The target is a putative fimbrial usher protein from Citrobacter, possibly just one domain of it. The site is a largely hydrophobic patch of beta strands and neighboring loops, and the design facing it is a 64-residue helical minibinder.

Target sequence: MFETFSGRNYLVNAVIPGNIAPPVGAIVRDAKGRNQGLVGLHGALYASGVEDNSRLEVRWGSHTNEHCFIQMPDNHHQPVKKIGYTQITAQCVGS

Starting binder: MDEEEEEFVEIALLFLGDAEDEEKKKKDEKFLRELYREMKAKNGGEVSMQEFIMEALKRFIAMQ

The two are predicted to dock like this:
Amino acid sequence: MFETFSGRNYLVNAVIPGNIAPPVGAIVRDAKGRNQGLVGLHGALYASGVEDNSRLEVRWGSHTNEHCFIQMPDNHHQPVKKIGYTQITAQCVGS
Amino acid sequence: MDEEEEEFVEIALLFLGDAEDEEKKKKDEKFLRELYREMKAKNGGEVSMQEFIMEALKRFIAMQ
């Protein structure tokens, strides 16, 4: 089956365990390192062009503890919106 | 009312966090609408969300 690339737009309320919340301006990237978005205030995160089931990296430095990962959901039952975004709450896990 | 403008302002308000009172919320909304319109005019009628929220955040922090 051939699927066209489209990606979805998300506003993520990132719940960070402990006191490792990413700083404002942290960069959101996909597994291929493409810049997908940005971290705002109070745990808010915007990411565009996000593929279903993808894992996003949120990074604010070069050290191994200066990142966390968000597992994005599978929303294949919903059409990709040309205008609009999906709001979710998700954990950002440092490991 | 422009649906794109409404979406951009709504997302940016969430990025800046909820205002502590209604007066500040109205000021933040006005700032964001003016910024959206400025960027749209400057870019020939096109504004990317990622560029908009980045600029909104930079200016918002500088105003605090």

Every structure and binding call here comes from prediction rather than measurement. At the start, the binder's first helix lays Glu7, Glu10, Ile11, Leu14 and Phe15 across a stretch running from target Tyr85 past Leu11 and Tyr46 to Leu41. Its third helix puts Met49, Ile53, Met54, Leu57 and Phe60 against target Tyr46, Leu38, Val24 and Leu41. Each variant is built from the best design so far, the incumbent, and compared with it.

The first change is Leu16Pro, in the binder's first helix, where the leucine only grazes target Leu41 and His42. Predicted affinity drops sharply. The variant has no reliable docked pose. Proline cannot donate a helical hydrogen bond, and it may disturb sensitive geometry beside binder Phe15, whose backbone hydrogen-bonds to that of target Leu41.

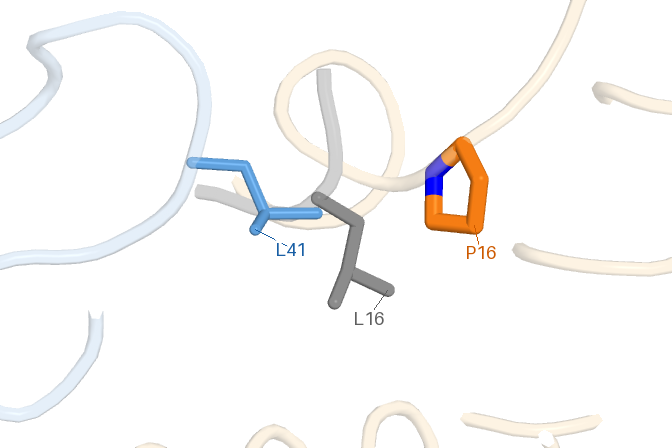
Leu16Pro near target Leu41, with the variant overlaid on the earlier design's pose; old side chains are gray, new ones orange and target residues blue. In every panel, a dashed line is a polar contact in that particular model; the text follows the consensus of the predictions, so the two can differ.

Next come Ile53Val and Ile61Val in the third helix. Ile53 rests on target Leu38 and Tyr46, while Ile61 just brushes target Val24. The modelled complex appears less stable than the incumbent's. Val53 loses Tyr46 and hardly reaches Leu38, and Val61 makes no lasting contact. Each side chain is a carbon shorter, so lost reach is a plausible cause.

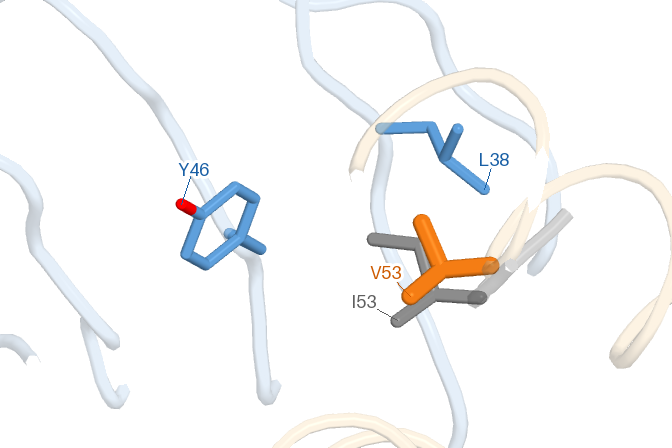
Ile53Val with target Leu38 and Tyr46.

Met54Arg replaces a third-helix methionine that lies against target Leu38. Computationally, this variant binds better, and it becomes the incumbent. Arg54 lies against the same leucine, so the contacts don't explain the gain. Possibly arginine's long hydrocarbon stem does the packing while its charged tip suits the surrounding water.

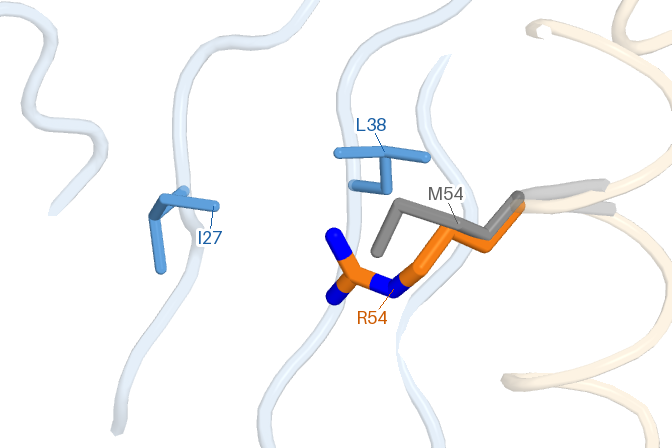
Met54Arg with target Ile27 and Leu38.

Leu14Phe and Phe60Met go in together. Leu14 sits on target Leu11 and Tyr85, and Phe60 on target Leu41. The result is predicted to be a much weaker binder. Phe14 keeps Leu11 but trades Tyr85 for target Asn13 and Ala44. Met60 has no steady partner, and binder Leu57 also leaves Leu41. Uncovering that leucine probably hurts, though the ring at 14 may contribute.

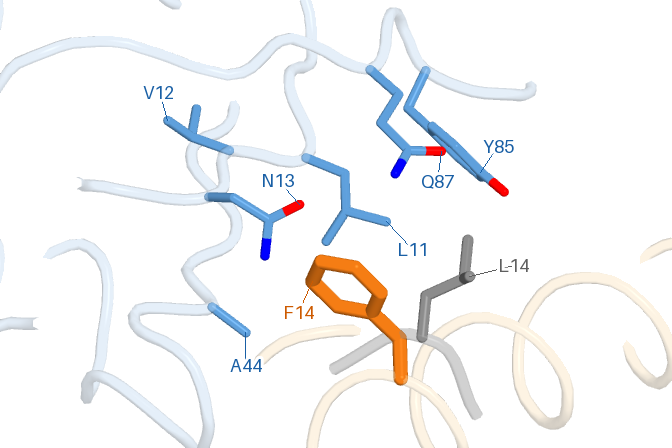
Leu14Phe with target Leu11, Asn13, Ala44 and Tyr85.

Glu10Lys is paired with Arg54Ile. The glutamate packs against target Tyr85 and hydrogen-bonds to it, while the arginine covers target Leu38. Computed affinity falls a long way. Ile54 still covers Leu38, but Lys10 scarcely meets Tyr85. A carboxylate can accept a hydrogen bond from the tyrosine hydroxyl and a charged lysine cannot, which makes position 10 the likelier culprit.

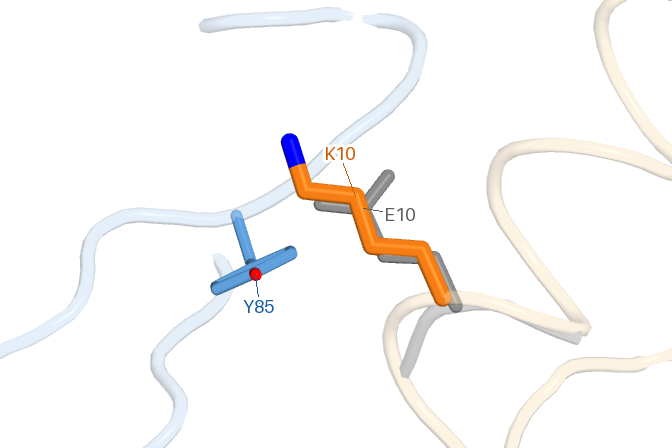
Glu10Lys with target Tyr85.

Phe15Ser and Gly17Pro alter the end of the first helix and the following loop. Besides its backbone bond, Phe15 contacts target Leu38, Val39, Gly40, Leu45 and Tyr46. Gly17 lightly touches target Leu41 and His42. The predicted complex looks far less stable, and no convincing binding mode emerges. Serine cannot fill the ring's space, and proline restricts a flexible backbone, so either could be responsible.

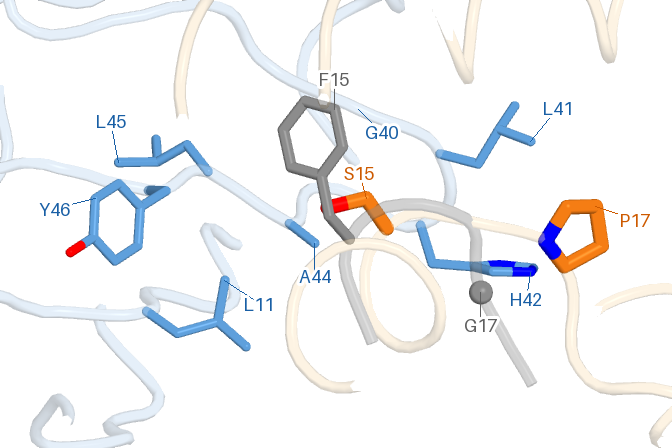
Phe15Ser and Gly17Pro with target Gly40, Leu41, His42, Leu45 and Tyr46.

Leu14Ile and Phe60Leu change the residue on target Leu11 and Tyr85 and the ring on target Leu41, respectively. In the model, binding compares unfavorably with the incumbent. Ile14 keeps both partners, but Leu60 has no stable contact, and binder Glu7 slips off target Gly84 and Tyr85. Leucine may be too short to stand in for the ring, although the two changes aren't separated.

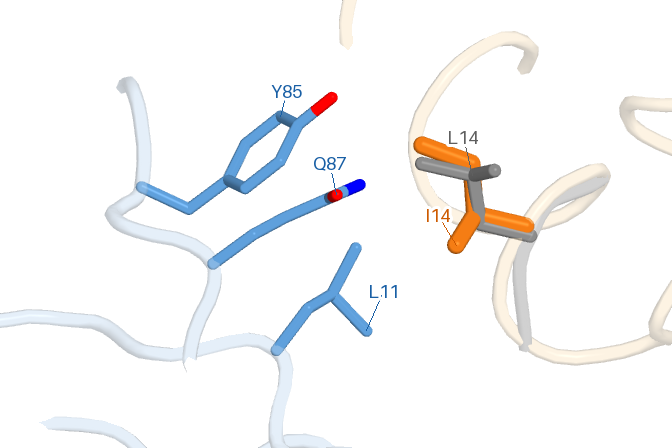
Leu14Ile with target Leu11, Tyr85 and Gln87.

Leu16Ile, on its own, swaps the leucine skimming target Leu41 and His42 for its isomer. The binder is expected to be much weaker. Ile16 still skims Leu41, but binder Glu10 and Leu14 lose their packing on target Tyr85, and Phe15 moves from target Leu38 toward Leu11 and Ala44. This suggests that Leu16 helps position the helix despite touching so little.

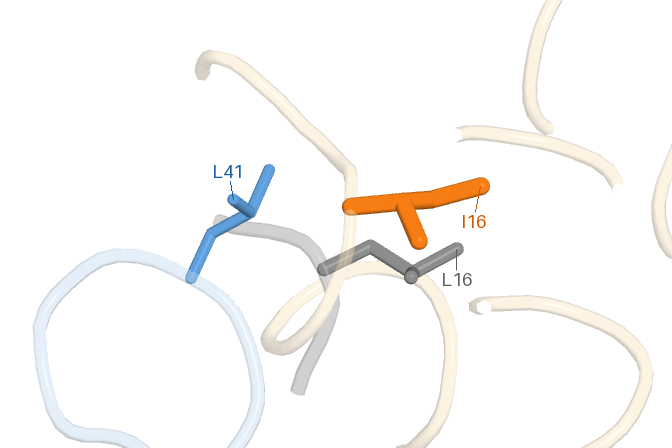
Leu16Ile with target Leu41.

Glu10Arg and Leu14Gln both involve target Tyr85: Glu10 hydrogen-bonds to it and packs against it, while Leu14 bridges it and target Leu11. Predicted affinity worsens. Gln14 keeps Leu11 and forms its own hydrogen bond to Tyr85, but Arg10 makes only glancing contact. As with lysine, a positive residue at 10 gives up the glutamate's bond, and the new one apparently doesn't compensate.

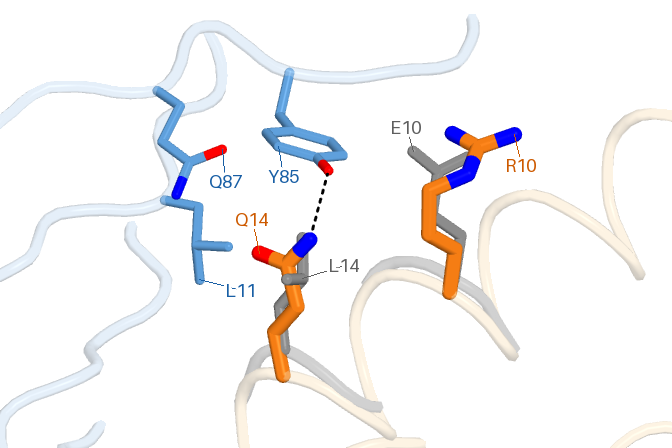
Leu14Gln and Glu10Arg with target Leu11, Tyr85 and Gln87.

Met49Ile and Leu57Val put beta-branched residues in the third helix. Met49 leans on target Tyr46, and Leu57 spans target Val24, Leu38 and Leu41. The complex appears less stable in the prediction. Ile49 holds Tyr46, but Val57 retains only Leu38, and binder Glu7 and Leu14 come off target Tyr85. Valine seems unable to span the same hydrophobic surface.

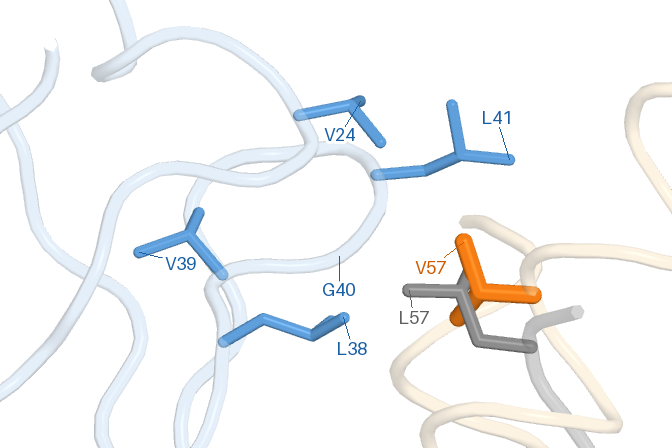
Leu57Val with target Val24, Leu38 and Leu41.

Glu7Pro comes with Met49Leu. Glu7 lies along target Ile83, Gly84 and Tyr85 and hydrogen-bonds to the Gly84 backbone, and Met49 touches target Tyr46. Computed binding is far poorer than the incumbent's. Leu49 keeps its partner, but Pro7 merely brushes Ile83. Binder Glu10 also loses Tyr85, and Ile11 loses Tyr46. Removing the hydrogen bond while kinking the helix could loosen this whole end.

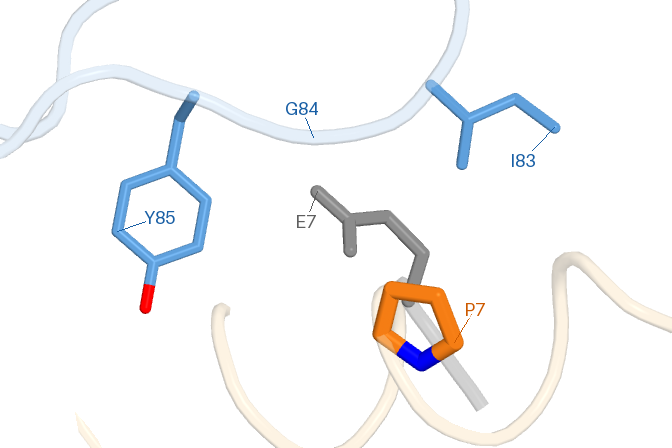
Glu7Pro with target Ile83, Gly84 and Tyr85.

Leu16Ala and Leu57Ile change the leucine at the fringe of target Leu41 and His42 and the one spanning target Val24, Leu38 and Leu41. The prediction is a much weaker binder, with no trustworthy pose to inspect. Position 16 has now fared badly with three replacements, so leucine's particular shape may matter there, but Ile57 could share the blame.

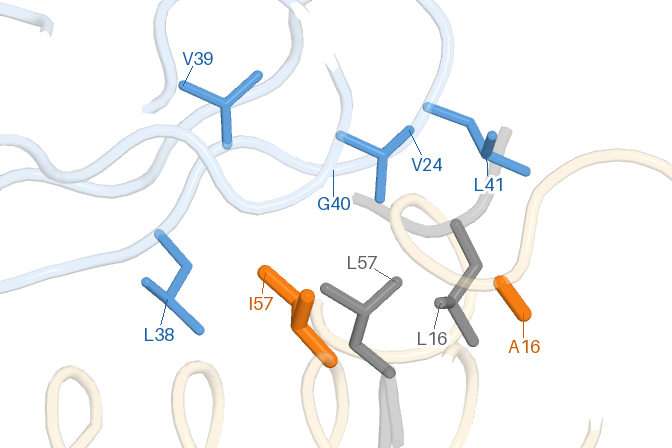
Leu57Ile and Leu16Ala with target Val24, Leu38 and Leu41.

Gly17Ser and Phe60Trp enlarge two residues near target Leu41. The glycine grazes it and target His42, and the phenylalanine packs against it. Modelled affinity is greatly reduced. Both new residues keep those contacts, yet binder Glu7 loses target Ile83, Gly84 and Tyr85, while Phe15 picks up target Leu11 and Ala44. Extra bulk or a stiffer loop may shift the binder enough to lift its far end.

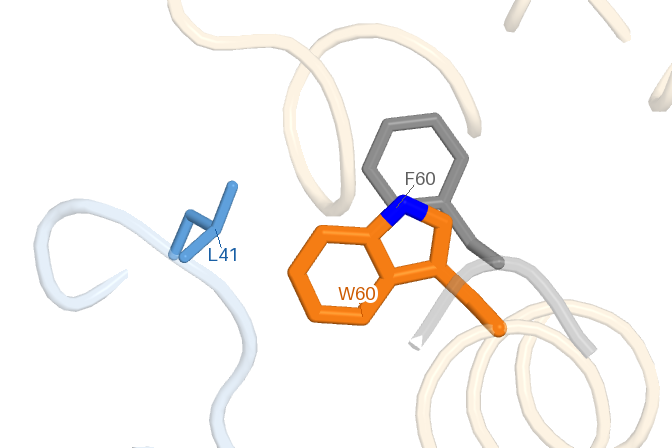
Phe60Trp with target Leu41.

Arg54Ile returns, now with Leu57His. Both old residues contact target Leu38, and Leu57 also reaches target Val24 and Leu41. The computed complex looks less stable. Ile54 has no consistent contact, and His57 keeps only Leu38. Binder Leu14 gains a backbone bond to Leu41, while Glu7 leaves target Ile83 and Gly84 and Glu10 loses its bond to target Tyr85. A polar ring may fit this greasy spot poorly and displace the binder.

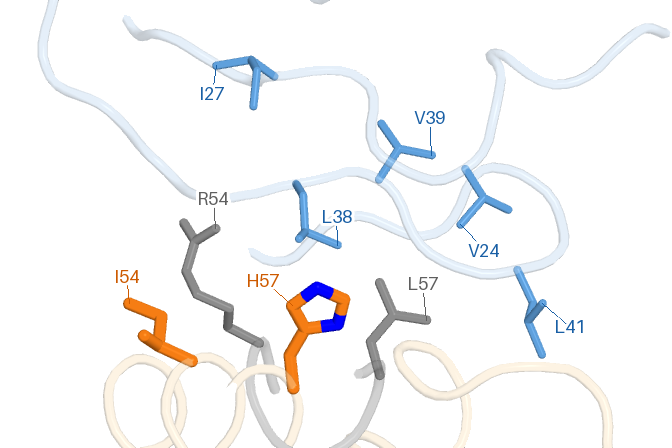
Leu57His and Arg54Ile with target Val24, Leu38 and Leu41.

Leu14Lys is combined with Gln50Leu. Leu14 bridges target Leu11 and Tyr85. Gln50, in the third helix, packs against target Tyr46 and hydrogen-bonds to target Ser48 and the Gln36 backbone. Computationally, binding improves, and this variant takes over as incumbent. Lys14 keeps only Leu11 and binder Glu7 leaves Tyr85, while Leu50 settles onto target Gln36, Gly37 and Tyr46. Nonpolar packing at 50 may be worth more than two hydrogen bonds that compete with water, but neither change is tested alone.

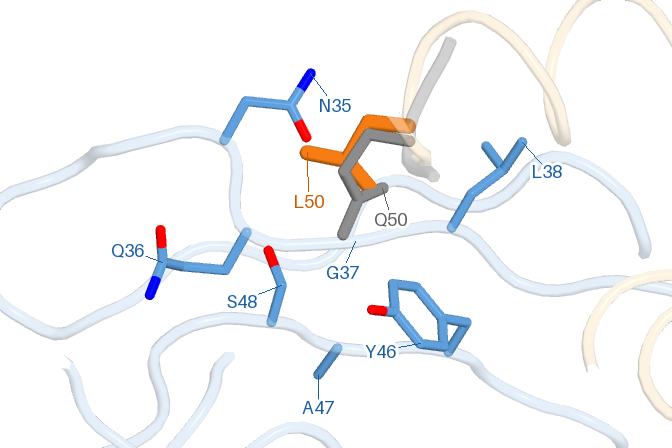
Gln50Leu with target Gln36, Gly37, Tyr46 and Ser48.

Ala12Gly and Ile53Leu follow. Ala12, in the first helix, has no regular target contact, and Ile53 rests on target Leu38 and Tyr46. The variant is predicted to bind more strongly, so both changes are carried forward. Gly12 also stays clear of the target, and Leu53 packs against Tyr46 alone. The contacts offer no clear explanation. Leucine suits a helix better than isoleucine or valine, which may help, but the glycine could matter too.

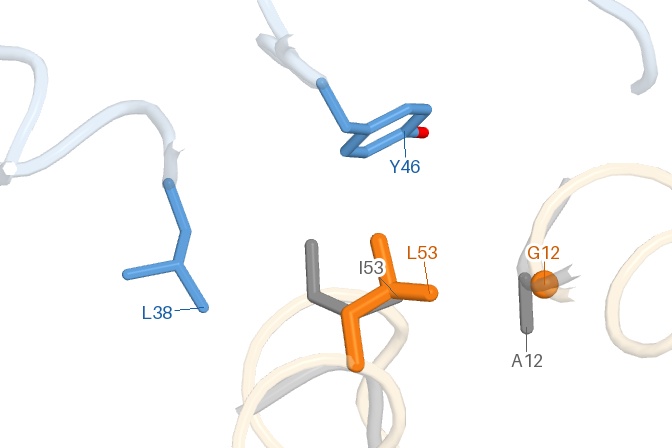
Ile53Leu and Ala12Gly, shown with target Leu38 and Tyr46.

Glu3Pro and Lys25Arg sit outside the main interface. Glu3, at the start of the first helix, just brushes target Ile83, and Lys25, in the second helix, has no steady contact. Predicted affinity is about the same, and the incumbent stays. Neither new residue engages the target. Proline is often tolerated in a helix's first turn, and arginine preserves lysine's charge.

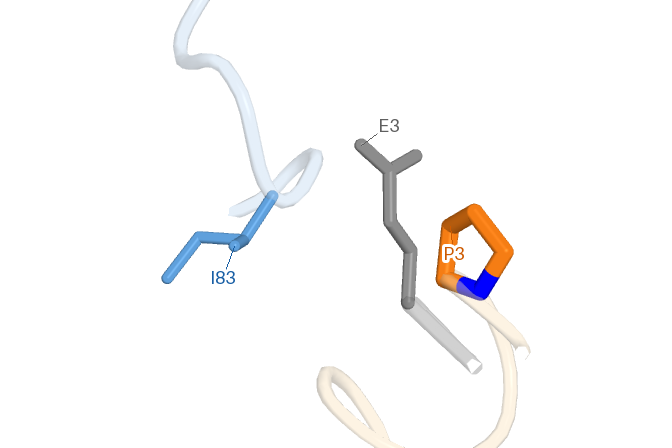
Glu3Pro with target Ile83.

Glu7Arg and Leu50Ser replace the glutamate bonded to the backbone of target Gly84 and the leucine on target Gln36, Gly37 and Tyr46. The modelled complex appears much less stable. Arg7 packs against target Ile83 without the hydrogen bond, and Ser50 barely reaches Tyr46 and target Ser48. Both helices give something up, and either loss could account for the drop.

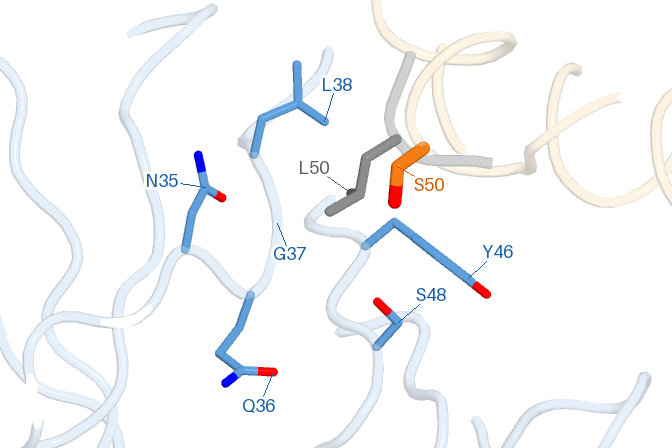
Leu50Ser with target Gln36, Gly37, Tyr46 and Ser48.

The best design overall carries Ala12Gly, Leu14Lys, Gln50Leu, Ile53Leu and Met54Arg. It is predicted to bind far better than the start, with a confidently modelled interface in which Lys14 packs against target Leu11, Tyr85 and Gln87.

Final binder: MDEEEEEFVEIGLKFLGDAEDEEKKKKDEKFLRELYREMKAKNGGEVSMLEFLREALKRFIAMQ

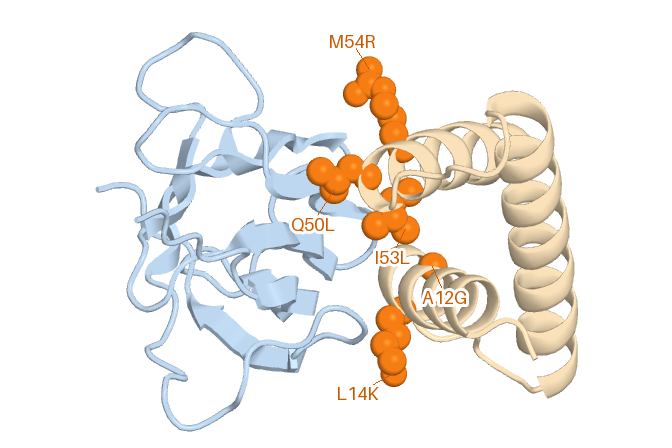
The final complex, with the target pale blue, the binder pale orange and side chains that differ from the start as orange spheres.

For this target, the predictions favor a hydrophobic center with hydrogen bonds at one edge. In the binder's first helix, that means Phe15 over target Leu38 to Gly40 and Tyr46, its backbone bonded to target Leu41, and Ile11 between target Tyr46 and Tyr85. Glutamates at 7 and 10 supply the bonds to target Gly84 and Tyr85. Position 14 accepts lysine, whose long stem can lie on target Leu11.

In the third helix, the models favor Met49, Leu50 and Leu53 around target Tyr46, Arg54 on target Leu38, Leu57 on target Val24 and Leu41, and Phe60 on Leu41. Only the arginine's benefit is shown in isolation.

The predictions argue against replacing binder Leu16, however little it touches. With less certainty, since the changes came in pairs, they also disfavor positive charge at 7 or 10, proline at 7, replacing Gly17, small residues at 15, 50 or 53, beta-branched or polar residues at 57, and trading Phe60 for anything smaller or larger.